Designing an antibody against a Leptolinea PilZ domain protein

The target is a PilZ domain-containing protein from Leptolinea. Its sequence, possibly one domain of the full protein, is: MSDRRTLHRRHLIYYLKVYDRSTDELLGHLVDITEEGLMIVSESCYTEGQTFKMKMLLPREIEEKEQIEFDARCMWCRKDVNPSLFGVGFKFEYVDVLSRQIIFELIHEFGFSD

The site spans strands and loops, mixing aromatic and hydrophobic side chains with charged ones. The starting binder is an antibody Fv: VH: QVQLQQSGAELVRPGTSVKISCKASGYSFAINDTGWVKQRPGHGLEWIGDILNFNGIANYNEKFKGKATLTADTSSSTAYMQLSSLTSEDSAVYFCATELSRGYYWGQGTTLTVSS VL: DIQMTQSSSSFSVSLGDRTTITCKASEDIYNSLAWFQQKPGNAPRLLISGASFLRTGVPSRFSGSGSGKDYTLSITSLQTEDVATYYCQQKLRPPYTFGGGTKLEIK

Folding the sequences together gives this model.
């Protein structure tokens, strides 16, 4: 049986905004996140190996934060089923302790809430 | 070429409702948000709320809860704002807007006049 | 709610001059601030986001600075097309409030 928590979590965190915090440009929207990395959907494709300083807006205040920051490396960029979009996979390179805790809460809390 | 095309000006009586449309083209509507802003002379700009187009989840400025209802139709790439129980204080220009990786885009504005 | 204050509602300025527009937040907003330009009859235009990041296509004579509660939009060498009303907006948390606006006029 599919894990209801996992399915519900992905639905709830879909399309959270992810920015390049060194330029304040929108990179794309979150479609999946784990403790090791994230996947976004974007109208732009990013270069494999490229490193980004990121911030991500949260769906609500978590641990007194409205957003989190982390650094990640682009691992792949592939055209999505929707031909105008790309799926882009990233691996975390740096996540501070508080942001790691918030990522854990996003993954687990949003899997159980309506 | 990104475009947000809003419905035309409205002249309506107090106590009625109006629904303003914002039709998007040139970008992937479903993955993006649509924001709404009120502009009244002497009051500047006010953020009304925004909506996640794909799932219809909206955040509202508390001032506009009960006044504004935001919806989105991904099949037509159109966002809507309904304003209810209209009074003269609702007379304003209303804008839709969206933030994309390519830039920040606004509709042309919809003028609402509420007149007895 | 976070209140945004633009202390001057209008300035009269000369072409070619440097001018500054200020915006004060009621609490720290951690550079989560945008500046918009609006000309009569038009929608606003985003000039600067993140307090200091100049958006693509915006002339380099525009710049933003500040931190904490206090933010500034600067225009060096004012041009005729810069005559407009300027709004700040905090983007930290909803409601995403605007300042009252500052109108630039030519002397």
């Amino acid at each position: 049986m599919s894990d209801r928590r996992t399915l519900h979590r992905r639905h709830l965190i879909y399309y959270l905004k992810v920015y390049d915090r060194s330029t304040d440009e929108l990179l794309g929207h979150l479609v999946d996140i784990t403790e090791e990395g994230l996947m976004i959907v974007s109208e732009s494709c990013y270069t494999e190996g490229q490193t980004f300083k990121m911030k991500m807006l949260l769906p609500r205040e978590i641990e007194e934060k409205e957003q989190i920051e982390f650094d990640a490396r682009c691992m792949w960029c592939r055209k999505d089923v929707n031909p105008s979009l790309f799926g882009v996979g990233f691996k975390f390179e740096y996540v501070d302790v508080l942001s790691r805790q918030i990522i854990f809460e996003l993954i687990h809390e949003f899997g159980f809430s309506d | 070429q990104v475009q947000l095309q809003q419905s035309g000006a409205e002249l309506v009586r107090p106590g009625t409702s109006v629904k303003i449309s914002c039709k998007a083209s040139g970008y992937s509507f479903a993955i993006n948000d649509t924001g709404w802003v009120k502009q009244r002379p002497g009051h500047g700009l006010e953020w009304i709320g925004d909506i996640l187009n794909f799932n219809g989840i909206a955040n509202y400025n508390e001032k506009f809860k009960g006044k504004a209802t935001l919806t989105a139709d991904t099949s037509s790439s159109t966002a809507y704002m309904q304003l209810s129980s209209l009074t003269s204080e609702d007379s304003a220009v209303y804008f839709c807007a969206t933030e994309l990786s390519r830039g920040y885009y606004w509709g042309q504005g919809t003028t609402l006049t509420v007149s007895s | 709610d976070i209140q945004m204050t633009q202390s001057s509602s209008s300035f009269s300025v000369s072409l070619g001059d440097r001018t500054t527009i200020t915006c004060k937040a009621s609490e720290d907003i951690y550079n989560s601030l945008a500046w918009f330009q609006q000309k009569p009859g038009n929608a606003p235009r985003l000039l600067i986001s993140g307090a200091s990041f100049l958006r693509t296509g915006v002339p380099s004579r525009f710049s933003g600075s500040g931190s904490g509660k206090d933010y500034t939009l600067s225009i060096t060498s004012l041009q005729t097309e810069d005559v407009a009303t300027y709004y700040c907006q905090q983007k930290l948390r909803p409601p995403y409030t605007f300042g009252g606006g500052t109108k630039l006029e030519i002397k």

Numbering is sequential along each chain. Antibody residues are marked heavy or light, and unmarked residues are the target's. All structures and binding outcomes here are computed predictions, not laboratory measurements. Each candidate adds mutations to the template, the best design so far.

Candidate 1. Is this binder improved by heavy D33→E/light R55→N?

Prediction: It appears not; binding worsens greatly. Heavy E33 keeps the salt bridge to K17, while light N55 loses arginine's hydrogen bonds to the backbone of T23 and D24. Asparagine is probably too short to reach that loop, but either mutation could cause the decline.

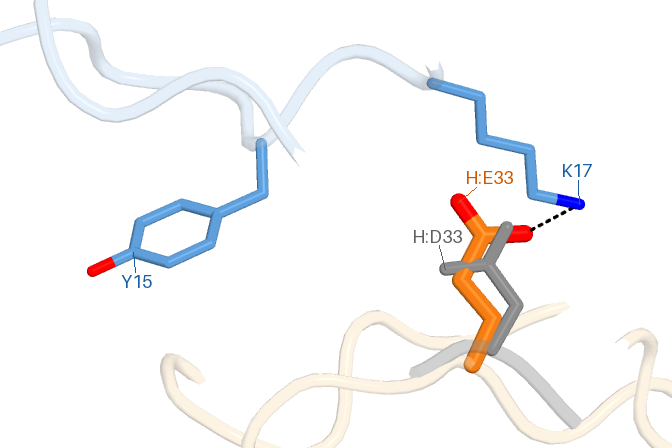
Heavy D33→E beside Y15 and K17, with the old side chain gray, the new one orange and target residues blue. Each close-up shows one of several predicted models, with close polar atoms joined by dashes; some don't hold up in repeat predictions, and the text doesn't count them.

Candidate 2. Would heavy S28→N/heavy D33→L/light G50→V be preferred over the template?

Prediction: No, the template binds far better. In it, heavy S28 hydrogen-bonds to E43 and S84, heavy D33 pairs with K17, and light G50 makes a backbone hydrogen bond to D24. Leucine cannot form a salt bridge, but the candidate's placement is too uncertain to show what goes missing.

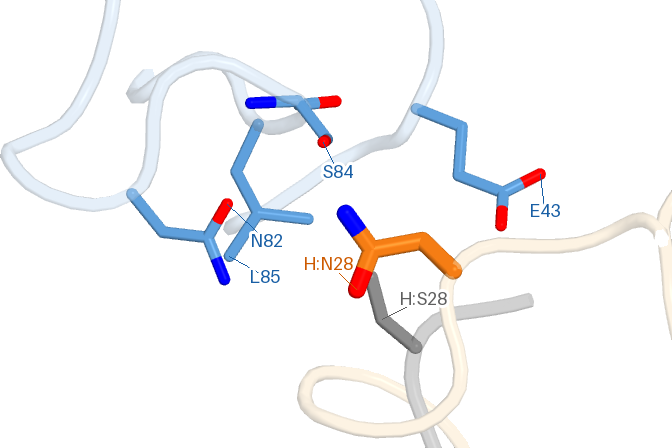
Heavy S28→N near E43, S84 and L85.

Candidate 3. Does binding survive heavy N32→Y/heavy S101→T/light R55→N intact?

Prediction: Yes, about unchanged. Both heavy positions previously only graze the target. Now heavy Y32 lies against L26 and H29 and hydrogen-bonds to E43, while heavy T101 rests on L26. These gains may offset the hydrogen bonds again lost at light 55, or that loss may cost little. The template stays.

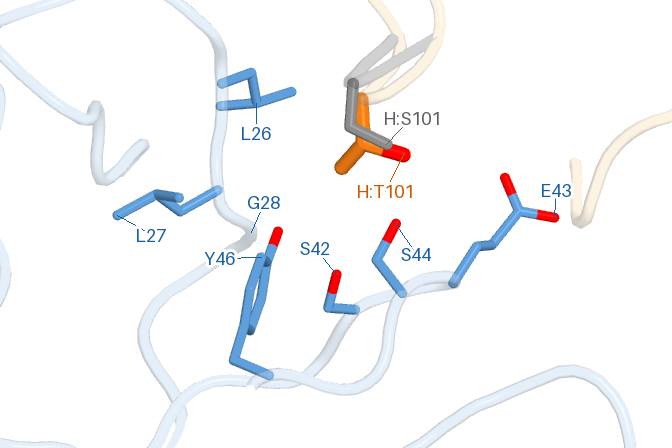
Heavy S101→T near L26, L27, E43 and S44.

Candidate 4. Is this binder improved by heavy F54→L/heavy E99→D/light F53→M?

Prediction: It appears not; binding is much weaker, with no reliable bound arrangement. The mutations remove the rings lying against Y14 and Y15 and against the S22–D24 loop, and shorten the acid that reaches K17 and Y19. Any of these could matter.

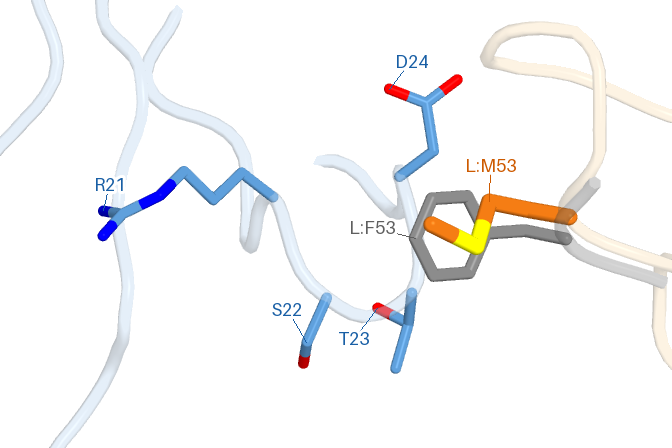
Light F53→M beside S22, T23 and D24.

Candidate 5. Would heavy I31→Y/heavy N32→T/heavy E99→W be preferred over the template?

Prediction: No, the template binds much better. Its heavy I31 nestles among Y15, V41 and L85, heavy N32 skims H29, and heavy E99 engages K17 and Y19. The bulky new rings may crowd these spots, though the candidate cannot be placed with confidence.

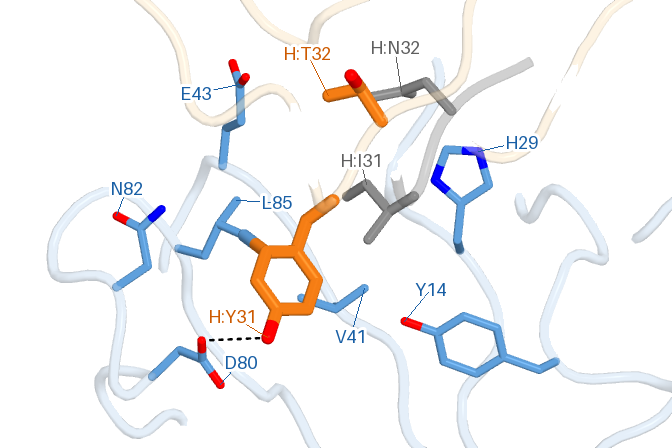
Heavy I31→Y/heavy N32→T near H29, V41, E43 and L85.

Candidate 6. Does binding survive heavy I31→V/heavy S101→T intact?

Prediction: Yes, and it improves. Where serine hardly makes contact, heavy T101 rests on L26 and L27 and hydrogen-bonds to S44. Its methyl and hydroxyl seem suited to this partly hydrophobic, partly polar spot. Heavy V31 keeps Y15 and L85 but loses V41, and heavy E99 loses its salt bridge to K17. Neither mutation is tested alone, and both enter the template.

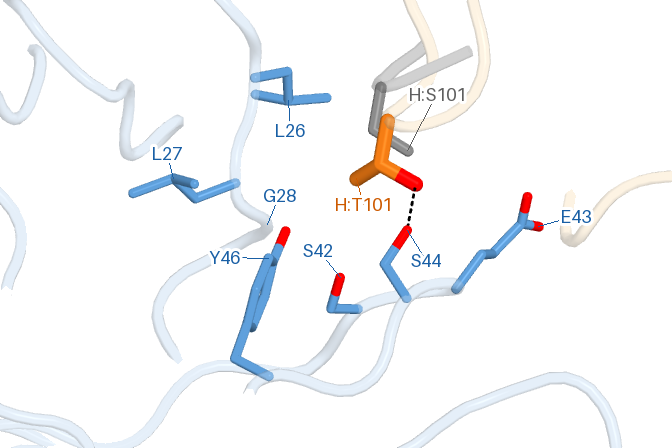
Heavy S101→T with L26, L27 and S44.

Candidate 7. Is this binder improved by heavy D33→G/light S32→Y?

Prediction: It appears not; binding drops sharply. Light Y32 leans on K55 and hydrogen-bonds to E69, where serine makes only faint contact, but heavy G33 gives up the salt bridge and packing with K17. That loss plausibly outweighs the new contacts, although the tyrosine may carry its own cost.

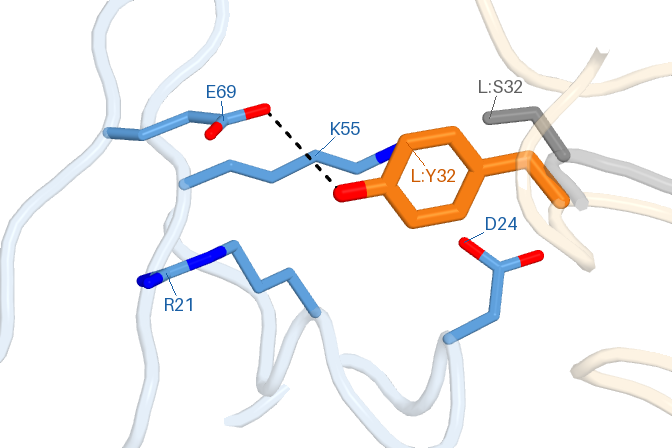
Light S32→Y near D24, K55 and E69.

Candidate 8. Would heavy V31→I/light L92→G be preferred over the template?

Prediction: Yes, it binds better. The restored heavy I31, one carbon larger than valine, adds packing against H29 and V41 to that against Y15 and L85, probably filling the patch more fully. Light 92 only brushes Q67 before and after, so contacts do not explain any contribution it makes. Both mutations are carried forward.

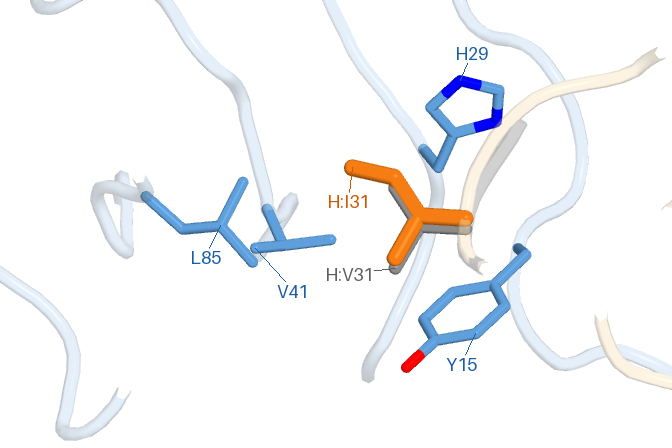
Heavy V31→I among Y15, H29, V41 and L85.

Candidate 9. Does binding survive light S32→F/light Y96→S intact?

Prediction: No, it weakens greatly. Light F32 trades serine's hydrogen bond to K55 for packing against R21, D24 and K55, and light S96 loses a marginal contact with L57. As in candidate 7, a ring at light 32 may suit its charged neighbours poorly, though removing light Y96 could also unsettle the antibody.

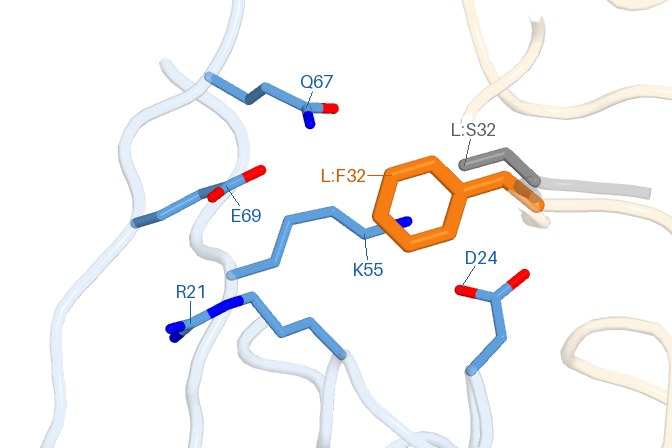
Light S32→F beside R21, D24 and K55.

Candidate 10. Is this binder improved by heavy D33→G/light G50→N?

Prediction: It appears not; binding worsens. Light N50 settles against the S22–D24 loop, which glycine only skims, and hydrogen-bonds to the S22 backbone. However, heavy G33 forfeits the K17 salt bridge, and light S32 loses its bond to K55. The parallel with candidate 7 suggests that the aspartate matters.

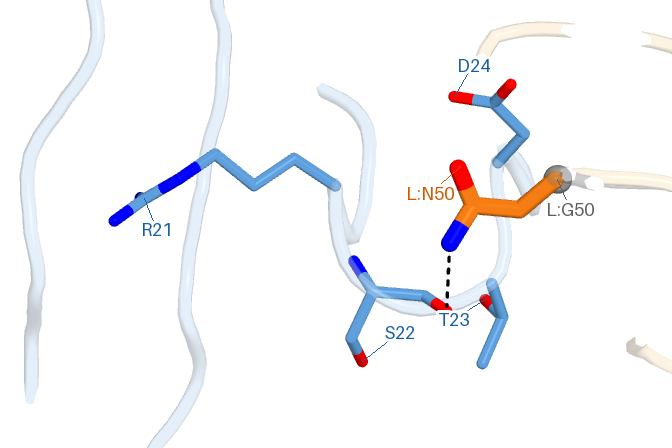
Light G50→N beside S22, T23 and D24.

Candidate 11. Would heavy I31→N/heavy R102→Y be preferred over the template?

Prediction: No, the template binds better. Heavy N31 gains hydrogen bonds to Y15 but stops packing against H29 and V41. Heavy Y102 replaces a salt bridge to E43 with a hydrogen bond and packing. Both the polar amide in a hydrophobic patch and the lost charge pair are plausible costs.

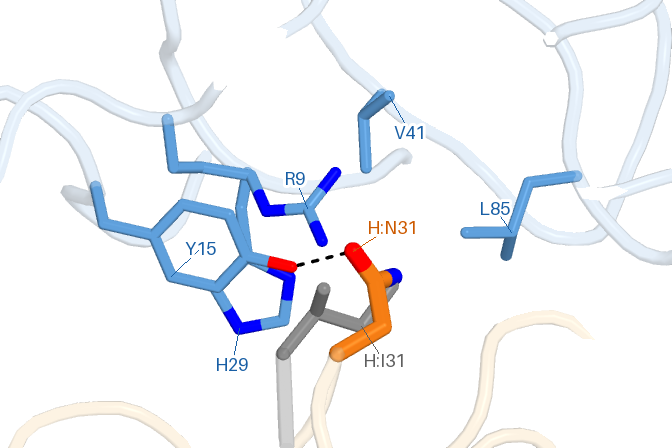
Heavy I31→N among Y15, H29, V41 and L85.

Candidate 12. Does binding survive heavy T101→F/light S49→A intact?

Prediction: No, it weakens severely, and no trustworthy complex emerges. Phenylalanine may be too large for threonine's place against L26 and L27. The mutations also remove the hydroxyls through which heavy T101 bonds to S44 and light S49, a framework residue, bonds to the T23 backbone.

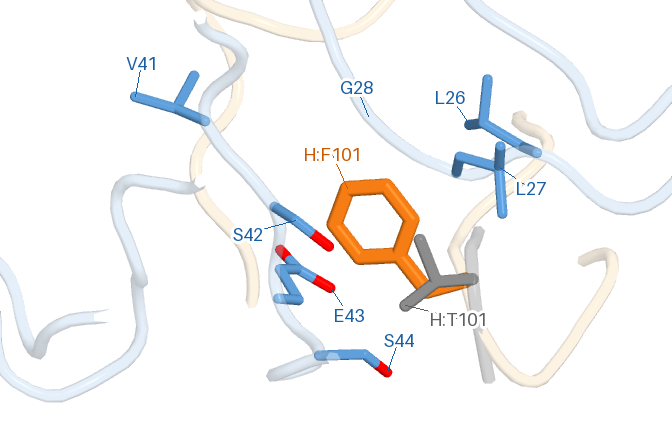
Heavy T101→F near L26, L27 and S44.

Candidate 13. Is this binder improved by heavy S28→H/heavy E99→F?

Prediction: It appears not; binding is far worse. Heavy H28 keeps a backbone hydrogen bond to E43 and meets L85, but loses serine's side-chain bonds to E43 and S84. Heavy F99 touches Y19 and D24 without glutamate's hydrogen bond to Y19. Ring packing seems a poor substitute for at least one of these polar contacts.

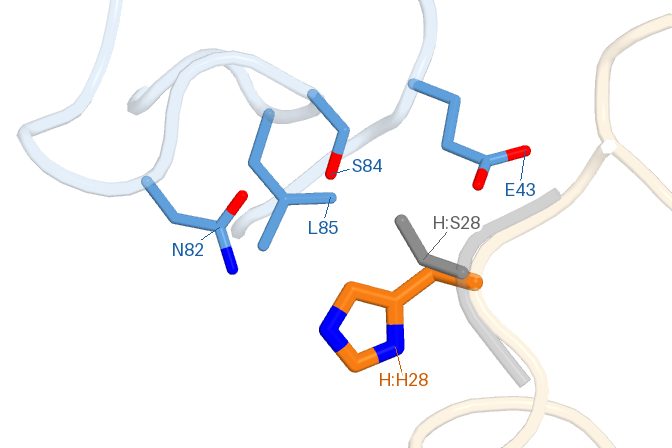
Heavy S28→H near E43, S84 and L85.

Candidate 14. Would heavy D33→E/heavy E99→L/light F53→W be preferred over the template?

Prediction: No, the template binds far better. The acid facing K17 lengthens, heavy 99 loses the group that bonds to Y19, and the ring against T23 and E25 grows. The bound geometry is uncertain, but the first two changes echo earlier setbacks at those positions.

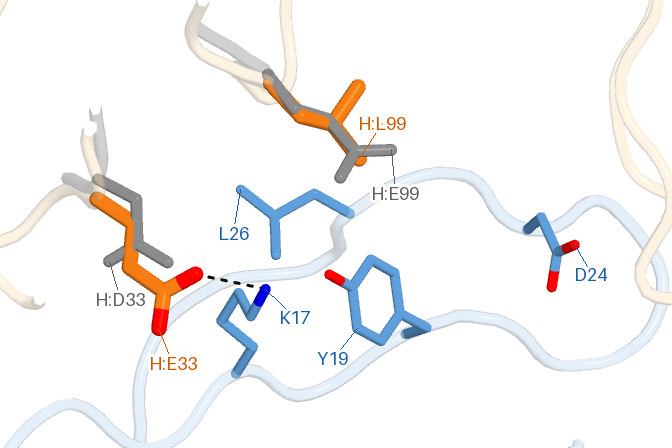
Heavy D33→E/heavy E99→L near K17, Y19 and L26.

Candidate 15. Does binding survive heavy N55→H/light P94→R intact?

Prediction: No, it weakens. Both positions start with little contact and gain some: heavy H55 lies against Y14 and bonds to its backbone, while light R94 makes a backbone hydrogen bond to E66. Elsewhere, heavy S28 loses its bonds to E43 and heavy E99 regains its salt bridge to K17. This mixed exchange does not clearly explain the decline.

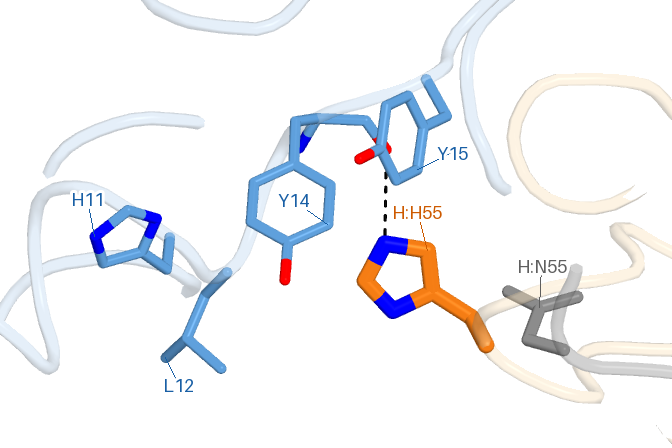
Heavy N55→H beside H11, L12 and Y14.

Candidate 16. Is this binder improved by heavy I31→G/heavy L100→G/light N31→F?

Prediction: It appears not; binding falls steeply, and the antibody has no dependable placement. Heavy G31 lacks the side chain that fills the Y15, V41 and L85 patch. Heavy L100 and light N31 scarcely reach the target in the template, but their replacement could alter loop shape or flexibility.

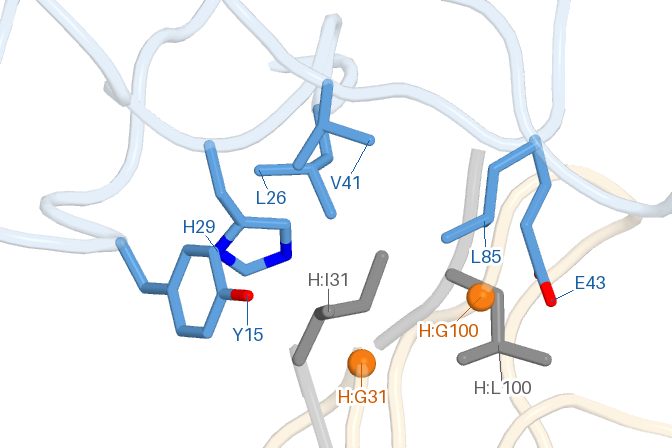
Heavy I31→G/heavy L100→G, laid onto the template's pose, near Y15, L26, V41, E43 and L85.

Candidate 17. Would heavy N32→H/light F53→H/light P94→F be preferred over the template?

Prediction: Yes, it binds better. Heavy H32 swaps a hydrogen bond to H29 for packing there and a bond to E43. Light H53 keeps a ring against T23 and E25 and adds a hydrogen bond to E25, while light F94 turns a glancing contact with E66 into a backbone hydrogen bond. E43 also gains heavy L100 and heavy T101 as partners while losing its bonds to heavy S28. Histidine, a ring that can donate hydrogen bonds, may suit these acidic spots, but no mutation is isolated. All three join the template.

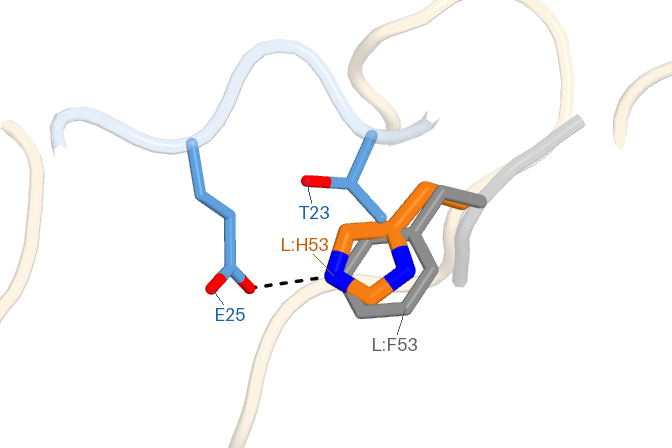
Light F53→H beside T23 and E25.

Candidate 18. Does binding survive heavy S28→P/light H53→F/light F94→P intact?

Prediction: No, it weakens greatly. The light-chain reversions remove the hydrogen bonds to E25 and E66. Heavy P28 keeps contact with L85 and adds E43, while heavy L100 and heavy T101 lose contacts with E43. Renewed bonds to K17 and D24 apparently do not compensate, and proline may also strain the heavy-chain loop.

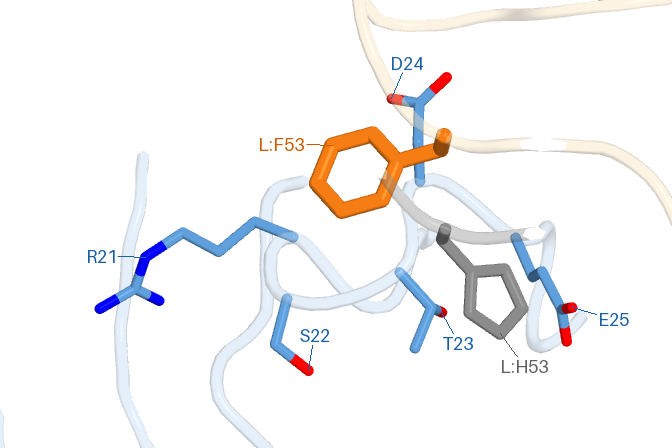
Light H53→F near S22, T23, D24 and E25.

The best design overall is candidate 17, predicted to bind far better than the start and with a confidently modelled interface. It carries heavy N32→H/heavy S101→T/light F53→H/light L92→G/light P94→F, and its sequence is: VH: QVQLQQSGAELVRPGTSVKISCKASGYSFAIHDTGWVKQRPGHGLEWIGDILNFNGIANYNEKFKGKATLTADTSSSTAYMQLSSLTSEDSAVYFCATELTRGYYWGQGTTLTVSS VL: DIQMTQSSSSFSVSLGDRTTITCKASEDIYNSLAWFQQKPGNAPRLLISGASHLRTGVPSRFSGSGSGKDYTLSITSLQTEDVATYYCQQKGRFPYTFGGGTKLEIK

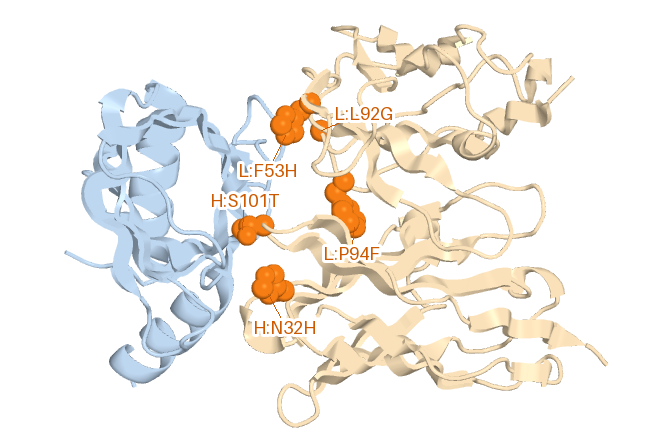
The final complex, with the target pale blue, the antibody pale orange and side chains that differ from the start as orange spheres.

The predictions favor a hydrophobic center ringed by well-matched polar contacts, though the mutations come in groups and single-position preferences remain inferences. On the heavy chain, they favor isoleucine at 31 against Y15, H29 and L85, aspartate at 33 for K17, and glutamate at 99 for Y19. Compact threonine at heavy 101 spans L26, L27 and S44, while heavy F54 covers H11, Y14 and Y15. Histidines at heavy 32 and light 53 meet the acids E43 and E25, light F94 reaches E66, and small serines at light 32 and light 49 bond to K55 and T23.

The predictions disfavor removing or lengthening heavy D33, replacing heavy E99, and putting glycine, asparagine or tyrosine at heavy 31. Candidates that replace heavy S28, or put an aromatic ring at heavy 101 or light 32, also fare poorly. Extra contacts at the edge are no assurance of better predicted binding, especially when the central ones are disturbed.